Interviewer: The target is a cysteine rich repeat-containing protein from Pseudomonas pohangensis.

Target sequence: MKKFFCALLITALLPSVSQAGNPALCYSIKNQDQKNQCLAVTQNQKALCYSIKDSDMKNACLAQVGGEQSRCYSIKDREQKERCLAEY

Starting nanobody, numbered sequentially: QVQLQESGGGLVQAGGSLRLSCAASGRTLNIVEMGWYRQAPGKERELVATILSDGNADYADSVRGRFTIARDNAKNTVYLQMNSLNPEDTAVYYCNAEKLVDGGLSVETYWGQGTQVTVSS

Here is the predicted structure of the unmutated complex.
């Protein structure tokens, strides 16, 4: 389990540390992959990342929730990769 | 319950190659990721490579381009081809597997016993 001691920040960095968001907002999302990503992040639940079908989104989720920057490099879409890396 | 059995370690000269294998047995349904970590004496265990069931691989920077991970889902086996080995690769290499449980809401992590890789200069 990885802890980041850089203060728990906000919004775009909802990542890692029980920076749990409000999962209630996730249930309004219709796209299942986006819903699973939202739930994984807000509940800090890596298991939900594995349920994402889109490969790029799955890697982004695993990088964010699992704290592993190296997974960003597995993202194929350039823009998504850059967003993933910007969180580090 | 999953058992991981590693093989393929040993002594090799710098510049040489080794191929590690790790077979998963037992209740292997829903293993979503397998991989390799290593631990050298006096150091923390570190990621070497992992591979998802769909074939997407992740590598530590120190091994990228020299090591290749591959997975045979039918045999529940993961392989690590290690090329261009140098003495800094000397470590105990541990196989790892992540399995979804509780209907996909939790992950169970499994480890092998480890296999020694020694690279002589």
């Amino acid at each position: 389990m990885k802890k980041f001691f850089c203060a728990l920040l906000i919004t775009a960095l909802l990542p890692s540390v029980s920076q749990a968001g409000n999962p209630a907002l996730c249930y309004s999302i219709k796209n299942q992959d986006q819903k699973n990503q939202c739930l994984a992040v807000t509940q800090n639940q890596k298991a939900l990342c594995y349920s994402i079908k889109d490969s790029d989104m799955k890697n982004a989720c695993l990088a964010q929730v699992g704290g592993e920057q190296s997974r960003c490099y597995s993202i194929k879409d350039r823009e998504q990769k850059e967003r993933c890396l910007a969180e580090y | 319950q999953v058992q991981l059995q590693e093989s393929g370690g040993g002594l090799v000269q710098a510049g040489g190659s080794l191929r590690l294998s790790c077979a998963a047995s037992g209740r292997t349904l829903n293993i979503v990721e397998m991989g390799w970590y290593r631990q050298a004496p006096g150091k923390e265990r570190e990621l070497v490579a992992t591979i998802l069931s769909d074939g997407n691989a992740d590598y530590a920077d120190s091994v990228r381009g020299r090591f290749t991970i591959a997975r045979d889902n039918a045999k529940n086996t993961v392989y690590l081809q290690m090329n261009s080995l140098n003495p800094e690769d000397t470590a105990v290499y541990y196989c790892n597997a992540e399995k979804l449980v509780d209907g996909g809401l939790s992950v169970e992590t499994y480890w092998g016993q480890g296999t020694q890789v020694t690279v002589s200069s």

Designer: All structures and binding outcomes here are computed, and none is measured.

Interviewer: Take V32F+L105M. The nanobody's V32, in CDR1, rests against target Y50, and its L105, in CDR3, grazes target Q45, A47 and L48.

Designer: This variant is a poorer predicted binder than the starting design, our baseline. It has no reliable placement on the target, and either mutation could be responsible.

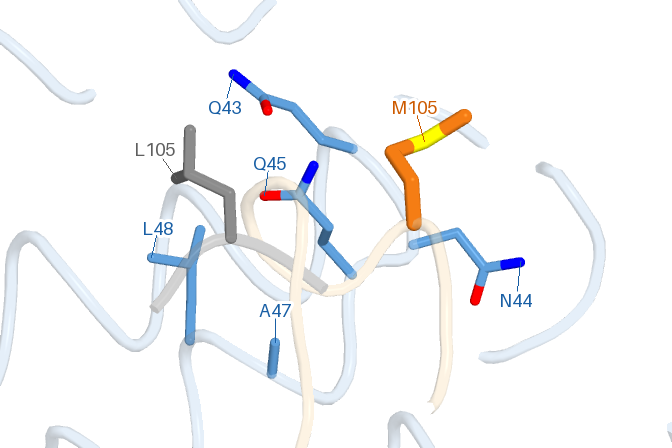
L105M overlaid on the baseline pose near target Q45, A47 and L48, with the old side chain gray, the new one orange and target residues blue. Dashes in these pictures mark polar contacts in a single prediction; the text counts only contacts that most of the models share.

Interviewer: What about V32Y+G104F? V32 meets target Y50, while G104 in CDR3 skims target A47 and L48.

Designer: It underperforms in silico, again with an uncertain pose. Both mutations add bulky rings, and replacing glycine may also restrict the loop.

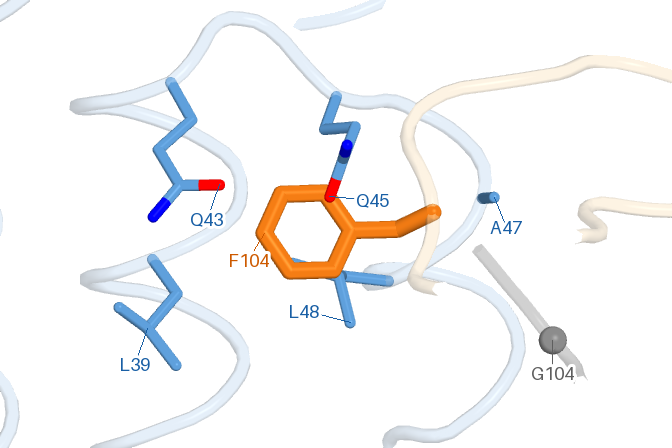
G104F overlaid on the baseline pose near target Q45, A47 and L48.

Interviewer: In E33R+L100I, the original CDR1 glutamate forms a salt bridge with target R71 and a hydrogen bond with target Y50. L100 in CDR3 lies against target A47 and Y50.

Designer: The pair is predicted to be harmful, and no dependable pose emerges. Arginine facing R71 would turn attraction into repulsion, though L100I may contribute.

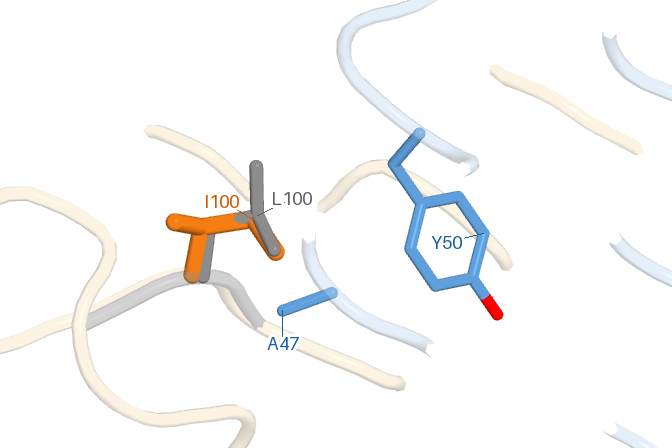
L100I overlaid on the baseline pose beside target A47 and Y50.

Interviewer: And A57Q? This CDR2 alanine hydrogen-bonds through its backbone to target S74.

Designer: Predicted binding is about the same, so the baseline stays. Glutamine keeps that bond, which needs no particular side chain.

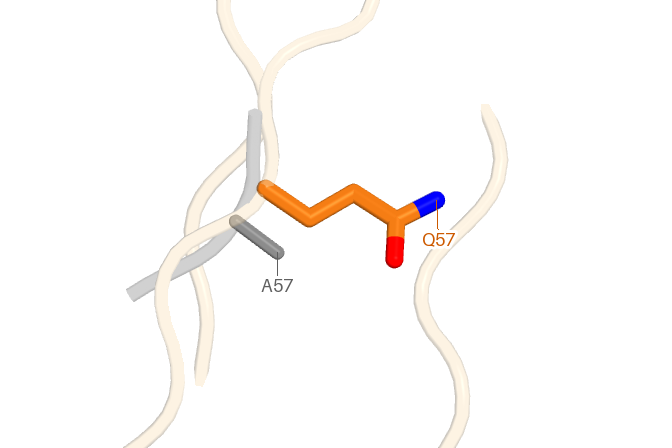
A57Q, with no target residue close enough to be drawn.

Interviewer: E33D+A57R changes both the acid that meets target Y50 and R71 and the alanine bonded to target S74.

Designer: It is predicted to be harmless but is not adopted. Those contacts all survive, suggesting a shorter acid can do the job. Elsewhere, new contacts form with target E68, Y73 and S74, without evident benefit.

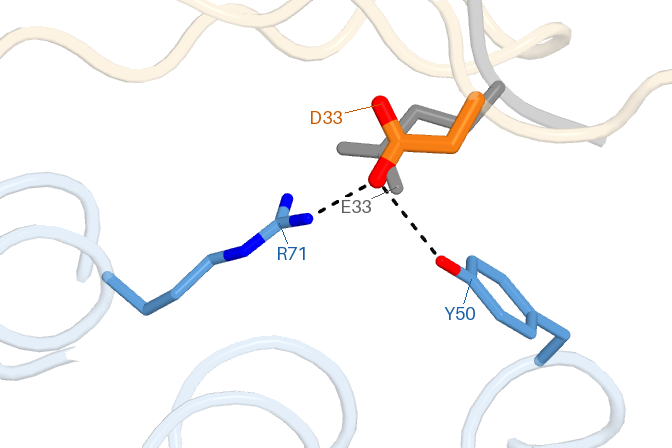
E33D beside target Y50 and R71.

Interviewer: How does V32M+G104F fare, replacing the valine against target Y50 and the glycine near target A47 and L48?

Designer: It is predicted to bind worse, with no trustworthy pose. Each larger residue at 32 has come with a second mutation, so crowding there is only a possibility.

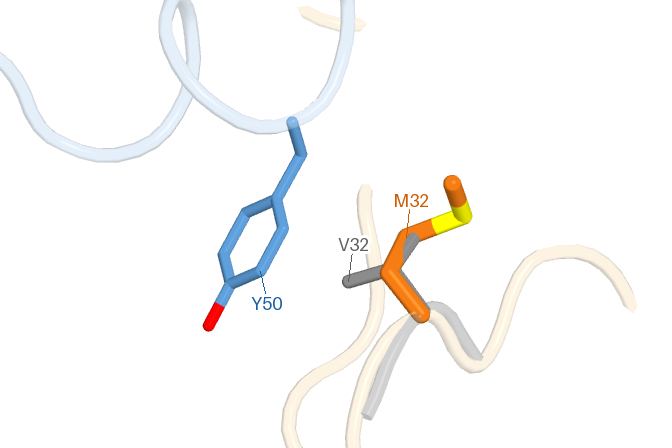
V32M beside target Y50.

Interviewer: Consider V32P+D58N. V32 touches target Y50. D58, in CDR2, hydrogen-bonds to target S70, leans on R71 and sits near the like-charged E68.

Designer: This is a better predicted binder and becomes the baseline. P32 keeps the Y50 contact. N58 keeps the aspartate's contacts and adds a hydrogen bond to the backbone of target R71. A neutral amide probably relieves repulsion from E68, while proline may stiffen CDR1, but their contributions can't be separated.

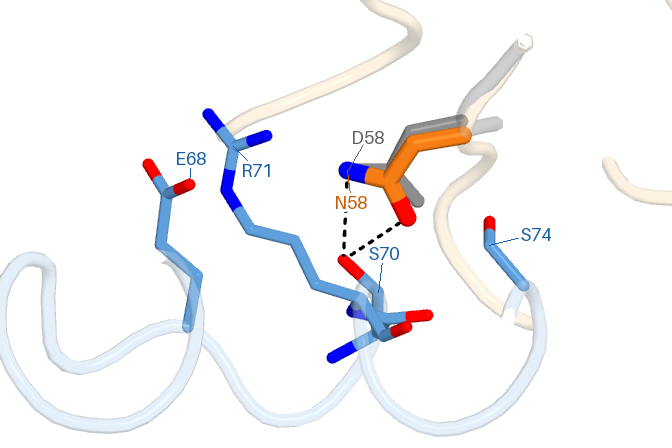
D58N among target E68, S70, R71 and S74.

Interviewer: What does E33S do on its own, given the glutamate's bonds to target Y50 and R71?

Designer: Predicted binding is far worse, and the placement becomes unreliable. Serine is short and uncharged, so it cannot form the salt bridge. Since aspartate is tolerated, the negative charge appears to matter.

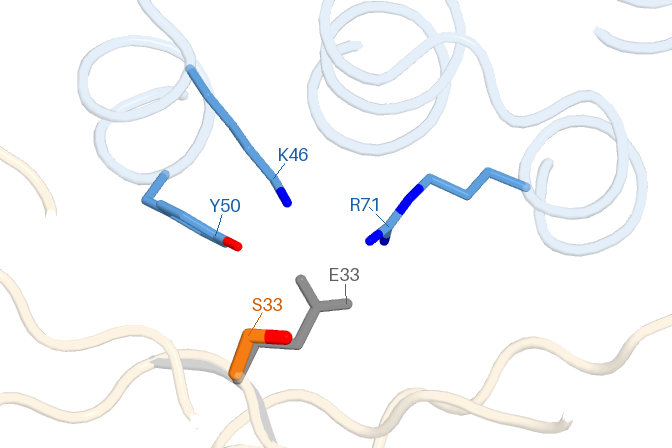
E33S overlaid on the baseline pose near target K46, Y50 and R71.

Interviewer: E98R+S106D is all in CDR3. E98 makes a salt bridge with target K46, and S106 just brushes target A47.

Designer: The variant underperforms badly in silico and has no convincing pose. Putting a positive charge opposite K46 is the likelier cause, although S106D isn't tested alone.

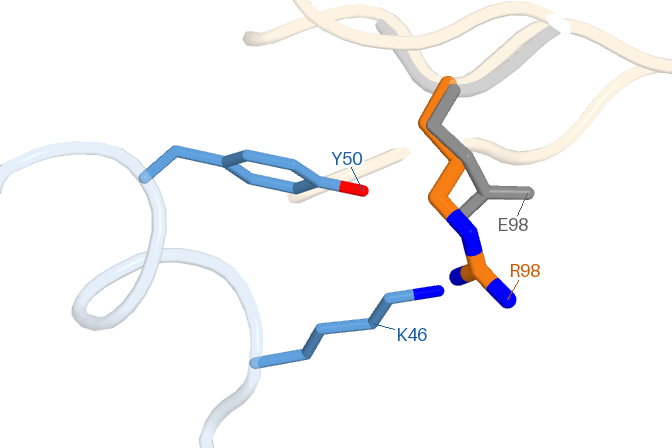
E98R overlaid on the baseline pose near target K46 and Y50.

Interviewer: And L105Y+S106R? L105 now has a backbone hydrogen bond to target Q45, and S106 has its slight contact with target A47.

Designer: They make little difference in silico, so neither is kept. Y105 trades that bond for contact with target L48, R106 stays marginal, and the nanobody's D54 gains a salt bridge with target K58. The gains and losses may cancel.

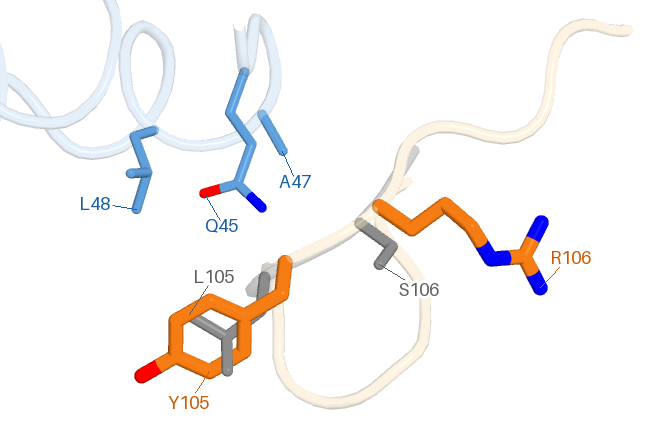
L105Y+S106R near target Q45, A47 and L48.

Interviewer: In CDR2 we have L52F+S53D. L52 lies against target Y50, and S53 has no lasting target contact.

Designer: The pair outperforms the baseline in silico and replaces it. F52 spans target Y50, K58, N59 and L62, while D53 still makes no stable contact. The nanobody's N58 gains a hydrogen bond to target N59 and stops leaning on R71. The broad ring plausibly fills this patch better, though the pair doesn't isolate it.

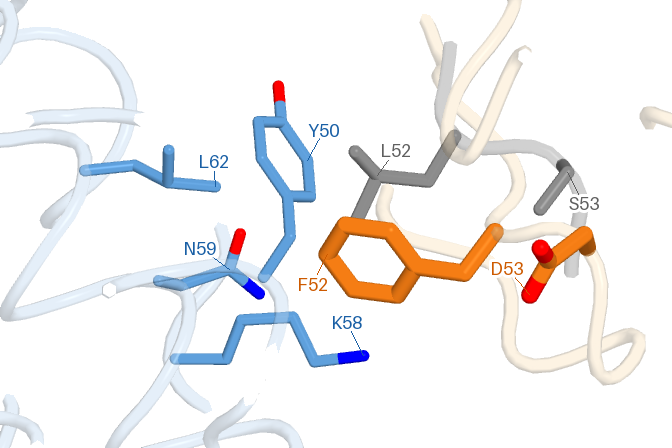
L52F+S53D with target Y50, K58, N59 and L62.

Interviewer: Then what of F52I, replacing the ring that covers target Y50, K58, N59 and L62?

Designer: That is predicted to be harmful. Isoleucine loses Y50 and only grazes the others. Neighboring CDR2 residues gain bonds to target S55, K58 and S74, but other contacts go, including the nanobody's N58 bond to target N59. A smaller, branched side chain seems unable to fill the space.

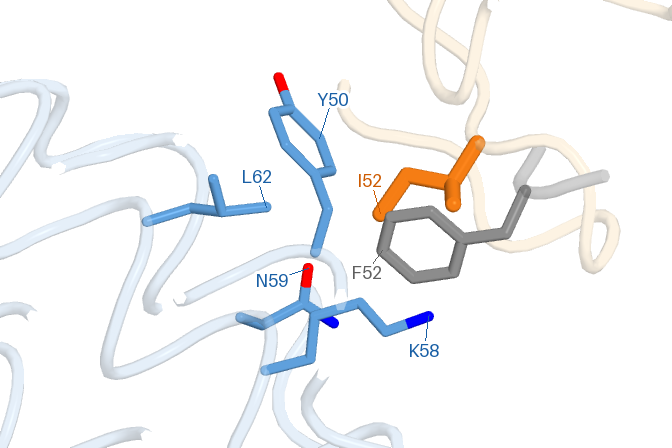
F52I with target Y50, K58, N59 and L62.

Interviewer: N56H changes a CDR2 residue that rests against target S55.

Designer: It is predicted to bind better and is carried forward. Histidine keeps the contact and adds a hydrogen bond to S55. In the nanobody's framework, Y37 gains a hydrogen bond to target R71, and L47 a backbone bond to target S70, while F52 loses touch with target N59. The polar ring may help seat the whole nanobody differently.

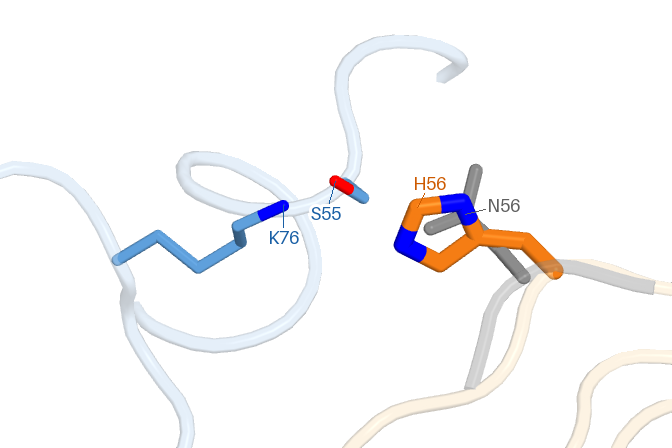
N56H near target S55 and K76.

Interviewer: What about Y59F+L105I? The nanobody's Y59, in CDR2, skims target Y73 and S74, and L105 bonds through its backbone to target Q45.

Designer: Predicted binding hardly moves, and the baseline stands. Both contacts persist, so the tyrosine's hydroxyl looks dispensable.

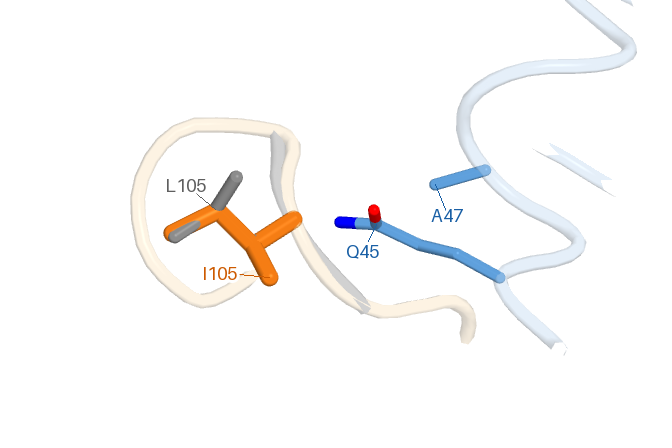
L105I beside target Q45 and A47.

Interviewer: Take F52L+K99R. F52 touches target Y50, K58 and L62, while K99 in CDR3 has no consistent partner.

Designer: This is a much poorer predicted binder. Leucine holds only Y50, R99 finds no partner either, and framework contacts with target E68, S70 and R71 are lost. Removing the ring is the likely cause, in line with F52I, though K99R may share the blame.

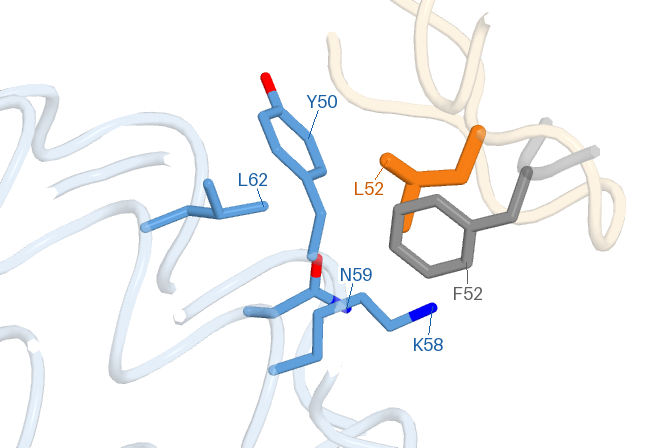
F52L with target Y50, K58, N59 and L62.

Interviewer: And L105I alone, at the backbone bond to target Q45?

Designer: It is predicted to be harmless, with no gain to keep. The bond remains, presumably because it doesn't involve the side chain.

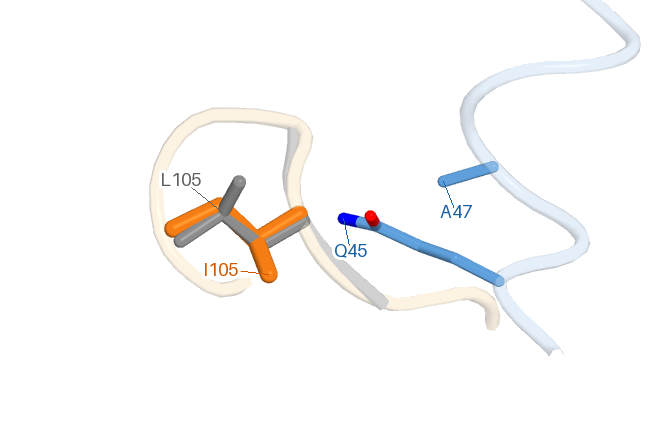
L105I next to target Q45 and A47.

Interviewer: P32F+Y59H replaces the proline against target Y50 and the tyrosine skimming target Y73 and S74.

Designer: It is predicted to bind far worse, with no credible pose. This fits a preference for compact residues at 32, but histidine at 59 could also be at fault.

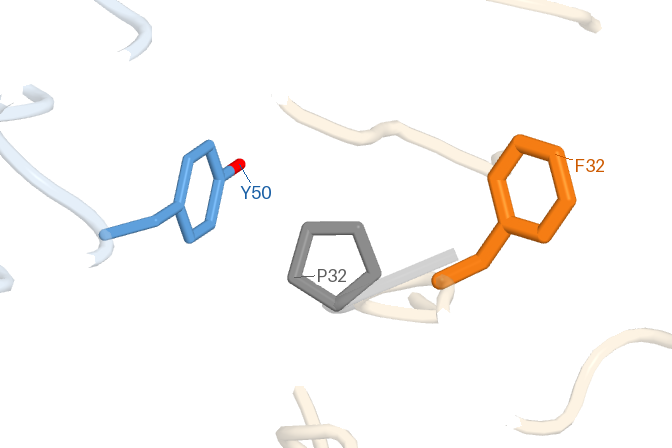
P32F overlaid on the baseline pose beside target Y50.

Interviewer: F52Y adds a hydroxyl to the ring lying against target Y50, K58 and L62.

Designer: The mutation is predicted to be very harmful. Tyrosine keeps K58 and L62 and hydrogen-bonds to target N59, but loses Y50. The framework bonds to target S70 and R71 also disappear. Accommodating the hydroxyl may shift the ring and the nanobody with it.

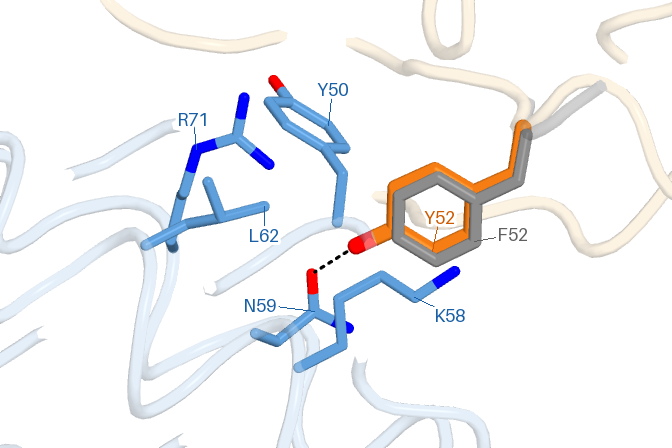
F52Y with target Y50, K58, N59, L62 and R71.

Interviewer: Which design comes out best overall?

Designer: The one carrying V32P+L52F+S53D+N56H+D58N. It is a far better predicted binder than the start, with a confidently modelled interface.

Its sequence: QVQLQESGGGLVQAGGSLRLSCAASGRTLNIPEMGWYRQAPGKERELVATIFDDGHANYADSVRGRFTIARDNAKNTVYLQMNSLNPEDTAVYYCNAEKLVDGGLSVETYWGQGTQVTVSS

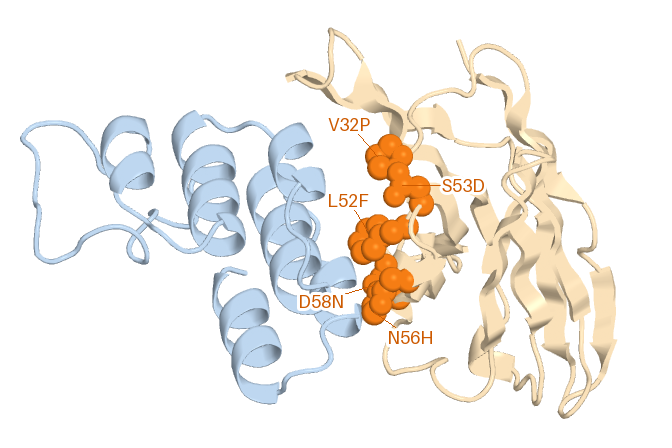
The final complex, with the target pale blue, the nanobody pale orange and side chains that differ from the start as orange spheres.

Interviewer: So what does this target want from a binder?

Designer: The predictions favor surrounding target Y50, which the nanobody's P32, E33, F52, E98 and V107 all touch. They favor phenylalanine at 52, reaching across to target K58 and L62, and acids at 33 and 98, facing target R71 and K46. Histidine suits 56, by target S55, and a compact residue at 32 and a neutral amide at 58 are favored as a pair.

The nanobody's L100 and V107 give nonpolar cover to target A47. Its framework residues Y37, L47 and D61 extend the interface to target E68, S70, R71, Y73 and K81. Positions 57 and 105 tolerate some variation.

The predictions argue against removing or reversing the charge at 33, and against shrinking the ring at 52 or adding a hydroxyl to it. Less certainly, they disfavor a positive charge at 98 and bulk at 32 or 104.